# Nanobody substitutions against molybdopterin synthase

Target, the molybdopterin synthase catalytic subunit from Bacteroidota: MEGNKHLMQGPIPAAFIAEQIGRHSDKLNIGAHAFFLGQVRSDCVEGKTVTAIEYSAYEEMILPVVKTLKEDLFNRFSDLVCLHIWHSIGVVKAGEASLLVIISTGHRKEAFQALEACVELIKEKLPVWKKELFSDGTARWI

Starting nanobody (VHH): EVQLVESGGGLVQAGGSLRLSCVASGINLKDKMQAWYRQPPGNERDWVATIVYEFTMYADSVKGRFTVSRDNAKNTLYLQMNSLEPEDTATYYCWDKRSEIWGQGTLVTVSS

Structure prediction before any mutation:
Amino acid sequence: MEGNKHLMQGPIPAAFIAEQIGRHSDKLNIGAHAFFLGQVRSDCVEGKTVTAIEYSAYEEMILPVVKTLKEDLFNRFSDLVCLHIWHSIGVVKAGEASLLVIISTGHRKEAFQALEACVELIKEKLPVWKKELFSDGTARWI
Amino acid sequence: EVQLVESGGGLVQAGGSLRLSCVASGINLKDKMQAWYRQPPGNERDWVATIVYEFTMYADSVKGRFTVSRDNAKNTLYLQMNSLEPEDTATYYCWDKRSEIWGQGTLVTVSS
């Protein structure tokens, strides 16, 4: 149950982002939000085009890893109020979003800094795996 | 330049043990996500074990027999393999999530 709150089947829809903005309207100590949206690119690799990425996650690891990562950021950034992370699982097509991070702070300076730090920690530590799917029907784990 | 170099593979009798090492250079492994994979002869590469922070996770086929660990002072990832079976025969690879780099692999052959 807890692991599912950070994972989303398929791409992250724009309507979901709008919903999350609305959920913060009653937090009067927030002065800034910063958003990172990771999108699947259509890279060309050895003459093949990436058409989608298939993401997998070990759900039992997601919750404790995210908890530890958030504790680190809240300890480093005293102005940090909210931190939300969602990552796609399953197939996400080129052009679609696979990662959403929302940082909310009292003031804008730490919003930018915490967002950068958070995205780097996700790249280092979030237990998701990806398989590139190519236009010729082949695939590659990365 | 980022490199991962596996070692410790070899020929071992069924029921035996081996300890694989993966020495990293150009990156720091501490607290980050690394994994071991293996590729049996003629087959696809399979996930074996993952470590991130102090959390570990294992493929069902190796649970209770294999242990992944890390020595931060030596910047080295380990795989302790006990109670080896012929089905564990494979080339074993280490992998680092941040760099997306694989090692060149170390061959483990388990004989009956």

The site includes a helical stretch of the target from E60 to D72, another from E120 to K125, and nearby loop and strand residues such as Y58, L126, W129 and K130. Numbering runs sequentially along each chain, without an antibody scheme.

All structures and binding effects here are computed, not measured. Each step tests a substitution in the nanobody against the working design, the best so far, which changes only when a substitution is said to be kept.

## Step 1: V52I

The binder's V52, in CDR2, rests against target M61, V65 and K125. True or false: does V52I leave predicted binding nearly unchanged?

Result: False; it deteriorates sharply. The complex can no longer be modelled reliably, perhaps because this spot has no room for an extra carbon.

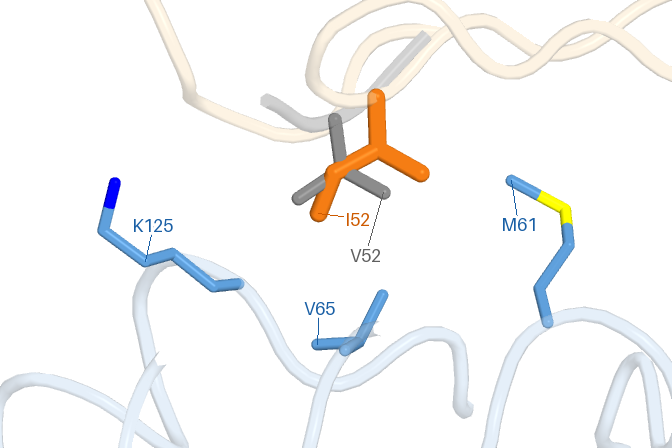
V52I beside target M61, V65 and K125, with the old side chain gray, the new one orange and target residues blue. Throughout, dashed lines are the polar contacts of just the one model drawn; a bond that most other predictions lack is treated as absent in the text.

## Step 2: R98H

R98, in CDR3, forms a salt bridge with target E120 and lies along E124 and the like-charged K123. Is predicted binding lost with R98H?

Result: Yes, it declines. Histidine still touches K123 and E124, but the E120 bridge disappears, as does one between binder K32 and target E124. Arginine's reach and charge probably matter here.

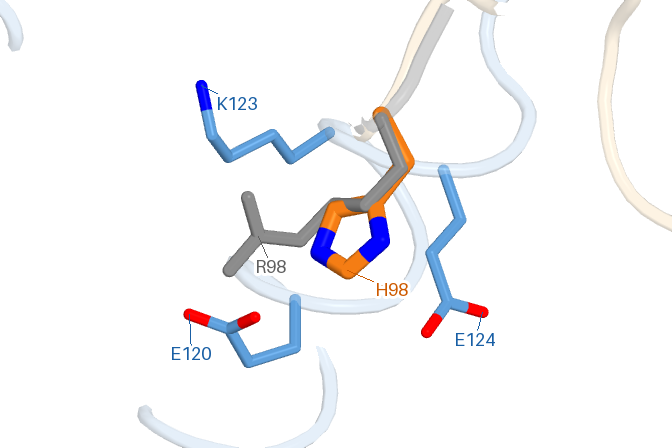
R98H with target E120, K123 and E124.

## Step 3: M57R

M57, in CDR2, contacts target Y58, E60 and M61. What happens to predicted binding in the M57R variant?

Result: It likely stays put. Arginine retains these neighbors and adds a salt bridge to E60, while binder R98 loses its packing against target E120. Water may weaken the new charge pair enough that it adds little.

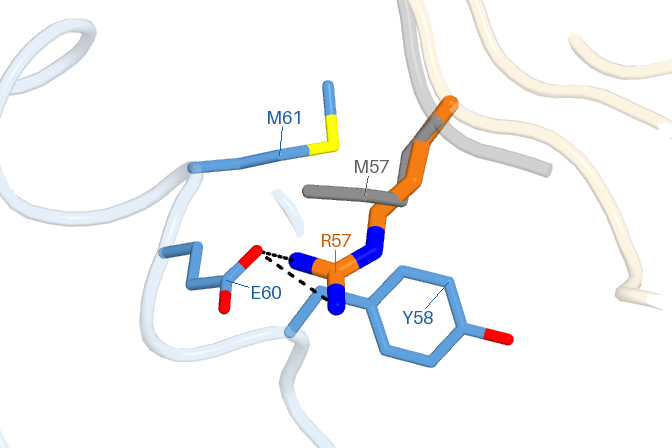
M57R with target Y58, E60 and M61.

## Step 4: K32Y

K32, in CDR1, leans on target E124 and pairs with its charge. True or false: does K32Y make little difference to predicted binding?

Result: False; it falls steeply. Tyrosine touches E124 and K125 but cannot form a salt bridge, and binder M33 loses its backbone hydrogen bond to E124. Binder R98 now bridges to E124, yet that apparently cannot offset a disturbed CDR1.

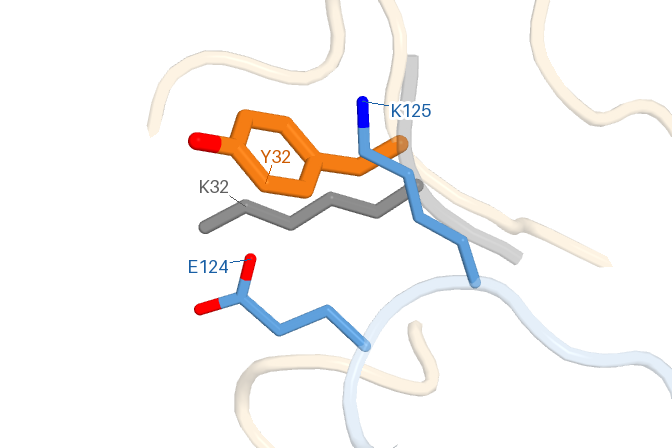
K32Y with target E124 and K125.

## Step 5: D31I

D31, in CDR1, has a backbone hydrogen bond with target K125. Is predicted binding lost with D31I?

Result: Yes, it weakens. Isoleucine merely rests against K125, and binder V52 loses touch with target V65. A nonpolar side chain seems a poor substitute for hydrogen bonding beside this lysine.

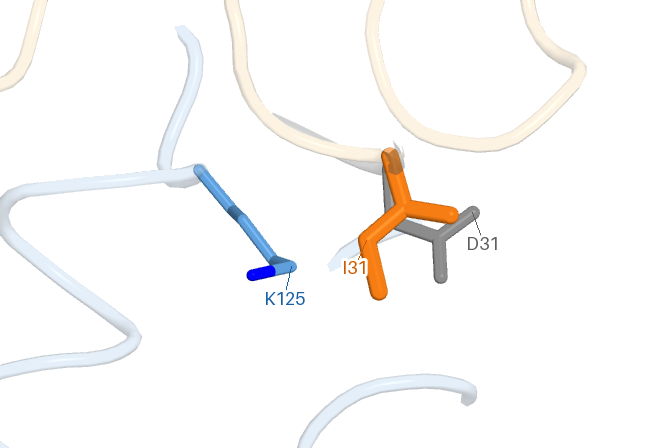
D31I with target K125.

## Step 6: K97S

K97, in CDR3, donates hydrogen bonds to the backbone of target I122 and K123 and contacts L126. What happens to predicted binding in the K97S variant?

Result: It likely goes far down, and no dependable binding pose emerges. Backbone carbonyls at the end of a helix welcome a positive amine, and serine presumably lacks both the reach and the charge.

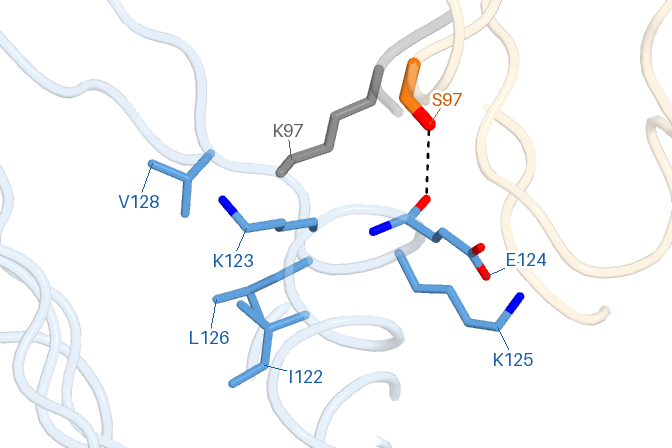
K97S near target I122, K123 and L126.

## Step 7: F55P

F55, in CDR2, covers target P64 and V65. True or false: is predicted binding much the same with F55P?

Result: False; it deteriorates badly, and the nanobody's placement becomes uncertain. Proline removes the aromatic ring from this hydrophobic patch and may also distort the loop.

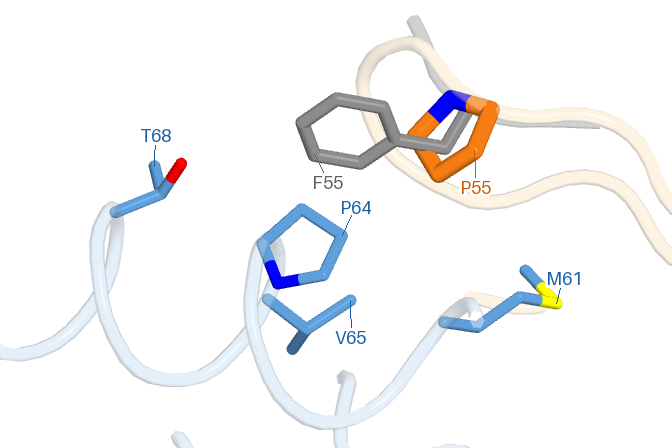
F55P near target P64 and V65.

## Step 8: M57F

The binder's M57 lies across target Y58, E60 and M61. Is predicted binding lost with M57F?

Result: No, it's gained, and M57F is kept. Phenylalanine contacts only M61, and binder W47 shifts from target Y58 to M61, while binder T50 loses contact with it. Aromatic rings pack well against methionine, so fit may matter more here than breadth of contact.

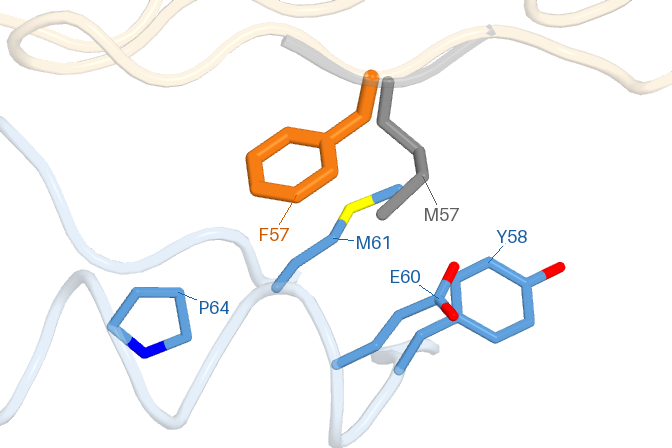
M57F with target Y58, E60 and M61.

## Step 9: V52A

The binder's V52 now sits against target V65 and K125. What happens to predicted binding in the V52A variant?

Result: It likely drops a long way. Alanine only grazes those residues. Given the isoleucine outcome, this space appears closely matched to valine's size.

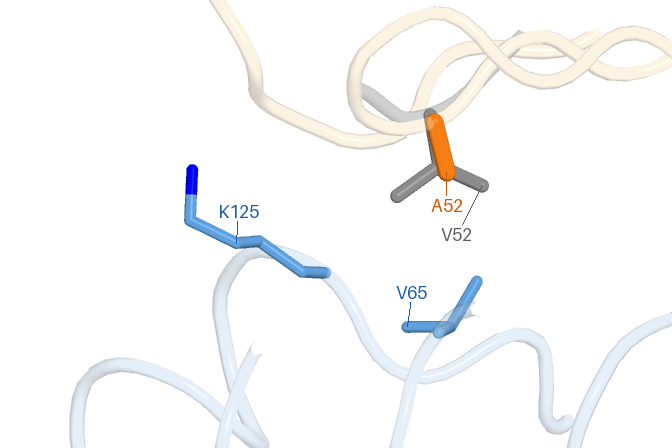
V52A with target V65 and K125.

## Step 10: D31T

In the working design, D31 makes only faint contact with target K125. True or false: does D31T change predicted binding very little?

Result: False; it improves, and D31T is kept. Threonine hydrogen-bonds to K125. It branches like isoleucine but carries a hydroxyl, which suggests that a well-placed polar group is what helps.

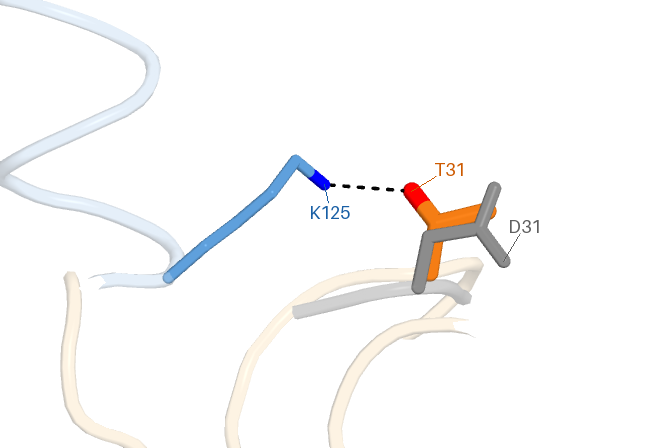
D31T with target K125.

## Step 11: F55Y

The ring of binder F55 lies over target P64 and V65. Is predicted binding lost with F55Y?

Result: No, it's preserved. Tyrosine retains that packing and adds a hydrogen bond to target T68. The bond brings no clear gain, possibly because it only replaces bonds to water.

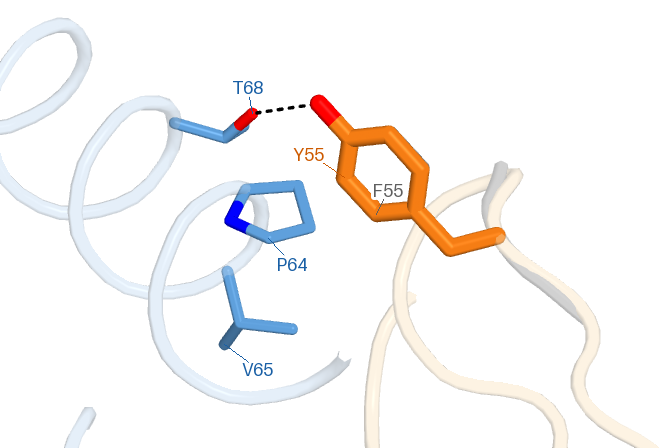
F55Y with target P64, V65 and T68.

## Step 12: F55W

The binder still has F55 against target P64 and V65. What happens to predicted binding in the F55W variant?

Result: It likely goes down. Tryptophan touches P64 and hydrogen-bonds to T68 but loses V65. Covering both P64 and V65, as phenylalanine and tyrosine do, seems more valuable than that bond.

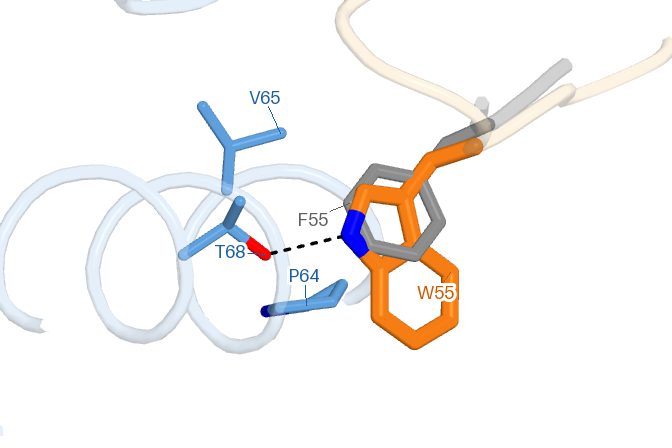
F55W with target P64, V65 and T68.

## Step 13: T50V

T50, in CDR2, has no consistent contact with the target in the working design. True or false: does T50V leave predicted binding about where it is?

Result: False; it improves, and T50V is kept. Valine nestles against target M61 and W129, and binder W47 gains a hydrogen bond to target Y58, although K32 loses its salt bridge to target E124. A methyl in place of the hydroxyl probably suits these nonpolar neighbors.

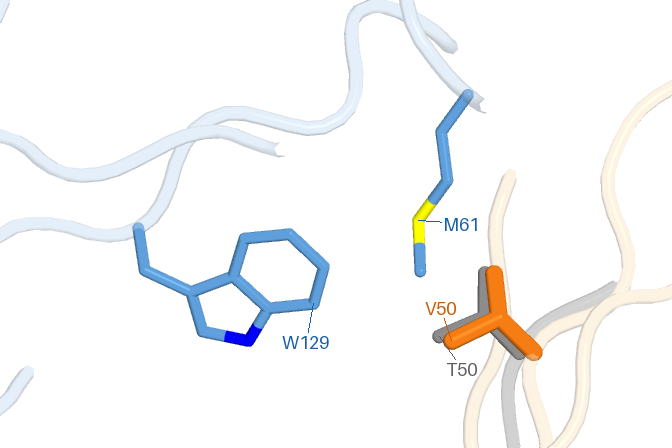
T50V with target M61 and W129.

## Step 14: F57M

The binder's F57 contacts target M61, and this substitution restores the starting residue. Is predicted binding lost with F57M?

Result: Yes, it declines. Methionine again spans Y58, E60 and M61, and the K32 salt bridge returns. However, binder W47 leaves target M61, and binder M33 and Y37 lose their contacts with target W129. Phenylalanine may help by keeping its neighbors in position.

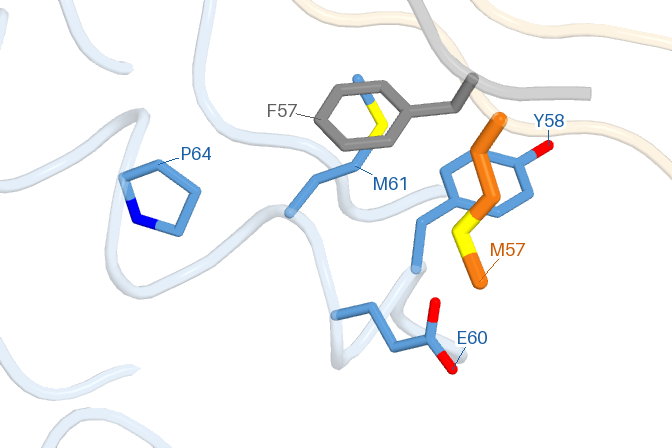
F57M with target Y58, E60 and M61.

## Step 15: K97E

The binder's K97 now runs along target E124, K125 and L126, hydrogen-bonding to the L126 backbone. What happens to predicted binding in the K97E variant?

Result: It likely plunges, with no trustworthy model of the complex. Glutamate cannot donate that hydrogen bond, and its negative charge is probably unwelcome near backbone carbonyls and E124.

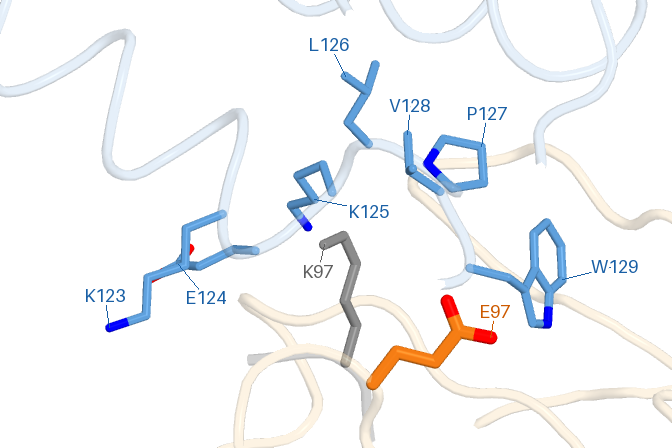
K97E near target E124, K125 and L126.

## Step 16: F57L

The ring of binder F57 rests against target M61. True or false: does F57L have little effect on predicted binding?

Result: False; it deteriorates. Leucine touches Y58 and M61, but as with methionine, binder W47 loses target M61 and binder Y37 loses its hydrogen bond to target W129. Hydrophobicity alone seems insufficient, which points to the ring's shape.

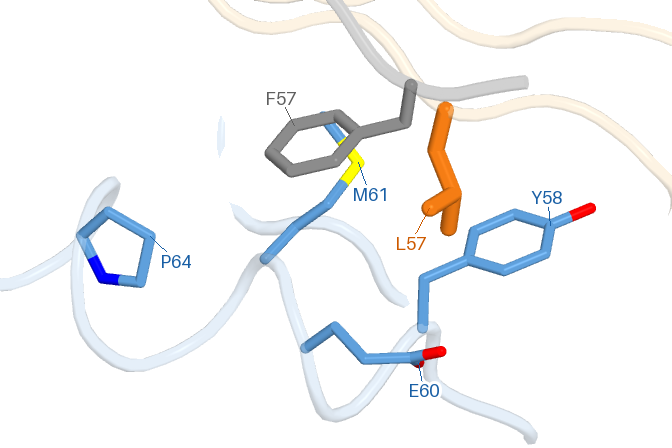
F57L with target Y58 and M61.

## Step 17: Y53W

Y53, in CDR2, contacts target V65, T68 and K125 and hydrogen-bonds to D72. Is predicted binding lost with Y53W?

Result: No, it holds about level. Tryptophan gives up the D72 bond and adds contact with target L69, while binder F55 slips off V65. The gains and losses may roughly cancel.

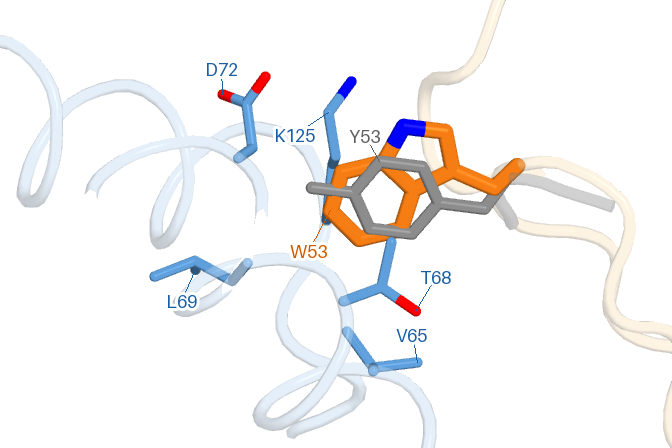
Y53W with target V65, T68, L69, D72 and K125.

## Step 18: K97P

The binder's K97 lies beside target E124 and K125 and bonds to the backbone of L126. What happens to predicted binding in the K97P variant?

Result: It likely falls sharply. Proline just brushes target K123, and binder R98 loses its hold on E120, K123 and E124. Like serine and glutamate, proline lacks lysine's long, positive arm, and it may also bend CDR3 away.

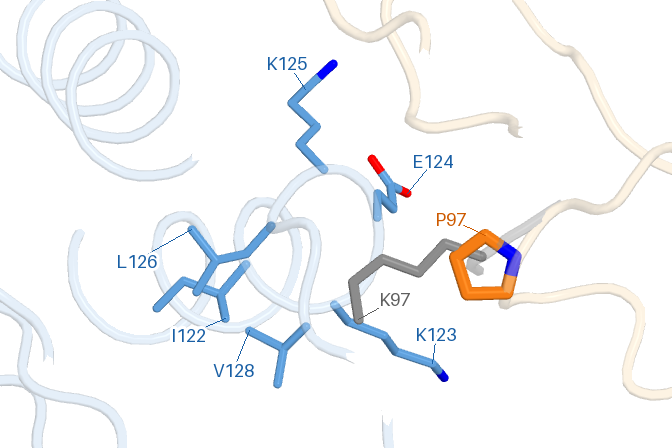
K97P near target K123, E124, K125 and L126.

## The final design

The best design carries D31T/T50V/M57F. Its interface is modelled with confidence, and it is predicted to bind far better than the start.

Final sequence: EVQLVESGGGLVQAGGSLRLSCVASGINLKTKMQAWYRQPPGNERDWVAVIVYEFTFYADSVKGRFTVSRDNAKNTLYLQMNSLEPEDTATYYCWDKRSEIWGQGTLVTVSS

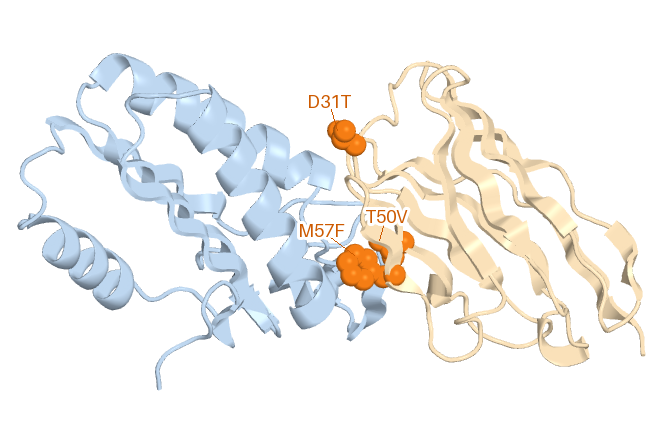
The final complex, with the target pale blue, the binder pale orange and the side chains of D31T/T50V/M57F as orange spheres.

## What this target wants

The predictions favor closely fitted nonpolar side chains over target M61, P64, V65 and W129. On the binder, that means valine at 50 and 52, phenylalanine at 57, and phenylalanine or tyrosine at 55. Position 53 accepts tyrosine or tryptophan. Binder M33, Y37 and W47 also contact the target, and E100 pairs with target K130, but these positions are untested.

Along target E120 to L126, the predictions favor polar partners: threonine at binder 31 for K125, lysine at 32 beside E124, lysine at 97 for the backbone, and arginine at 98 for E120.

They argue most strongly against resizing V52, replacing K97, or placing proline at 55 or tyrosine at 32. Isoleucine at 31, tryptophan at 55, methionine or leucine at 57 and histidine at 98 are also disfavored. An added salt bridge to E60 or hydrogen bond to T68 brings no predicted gain in these variants.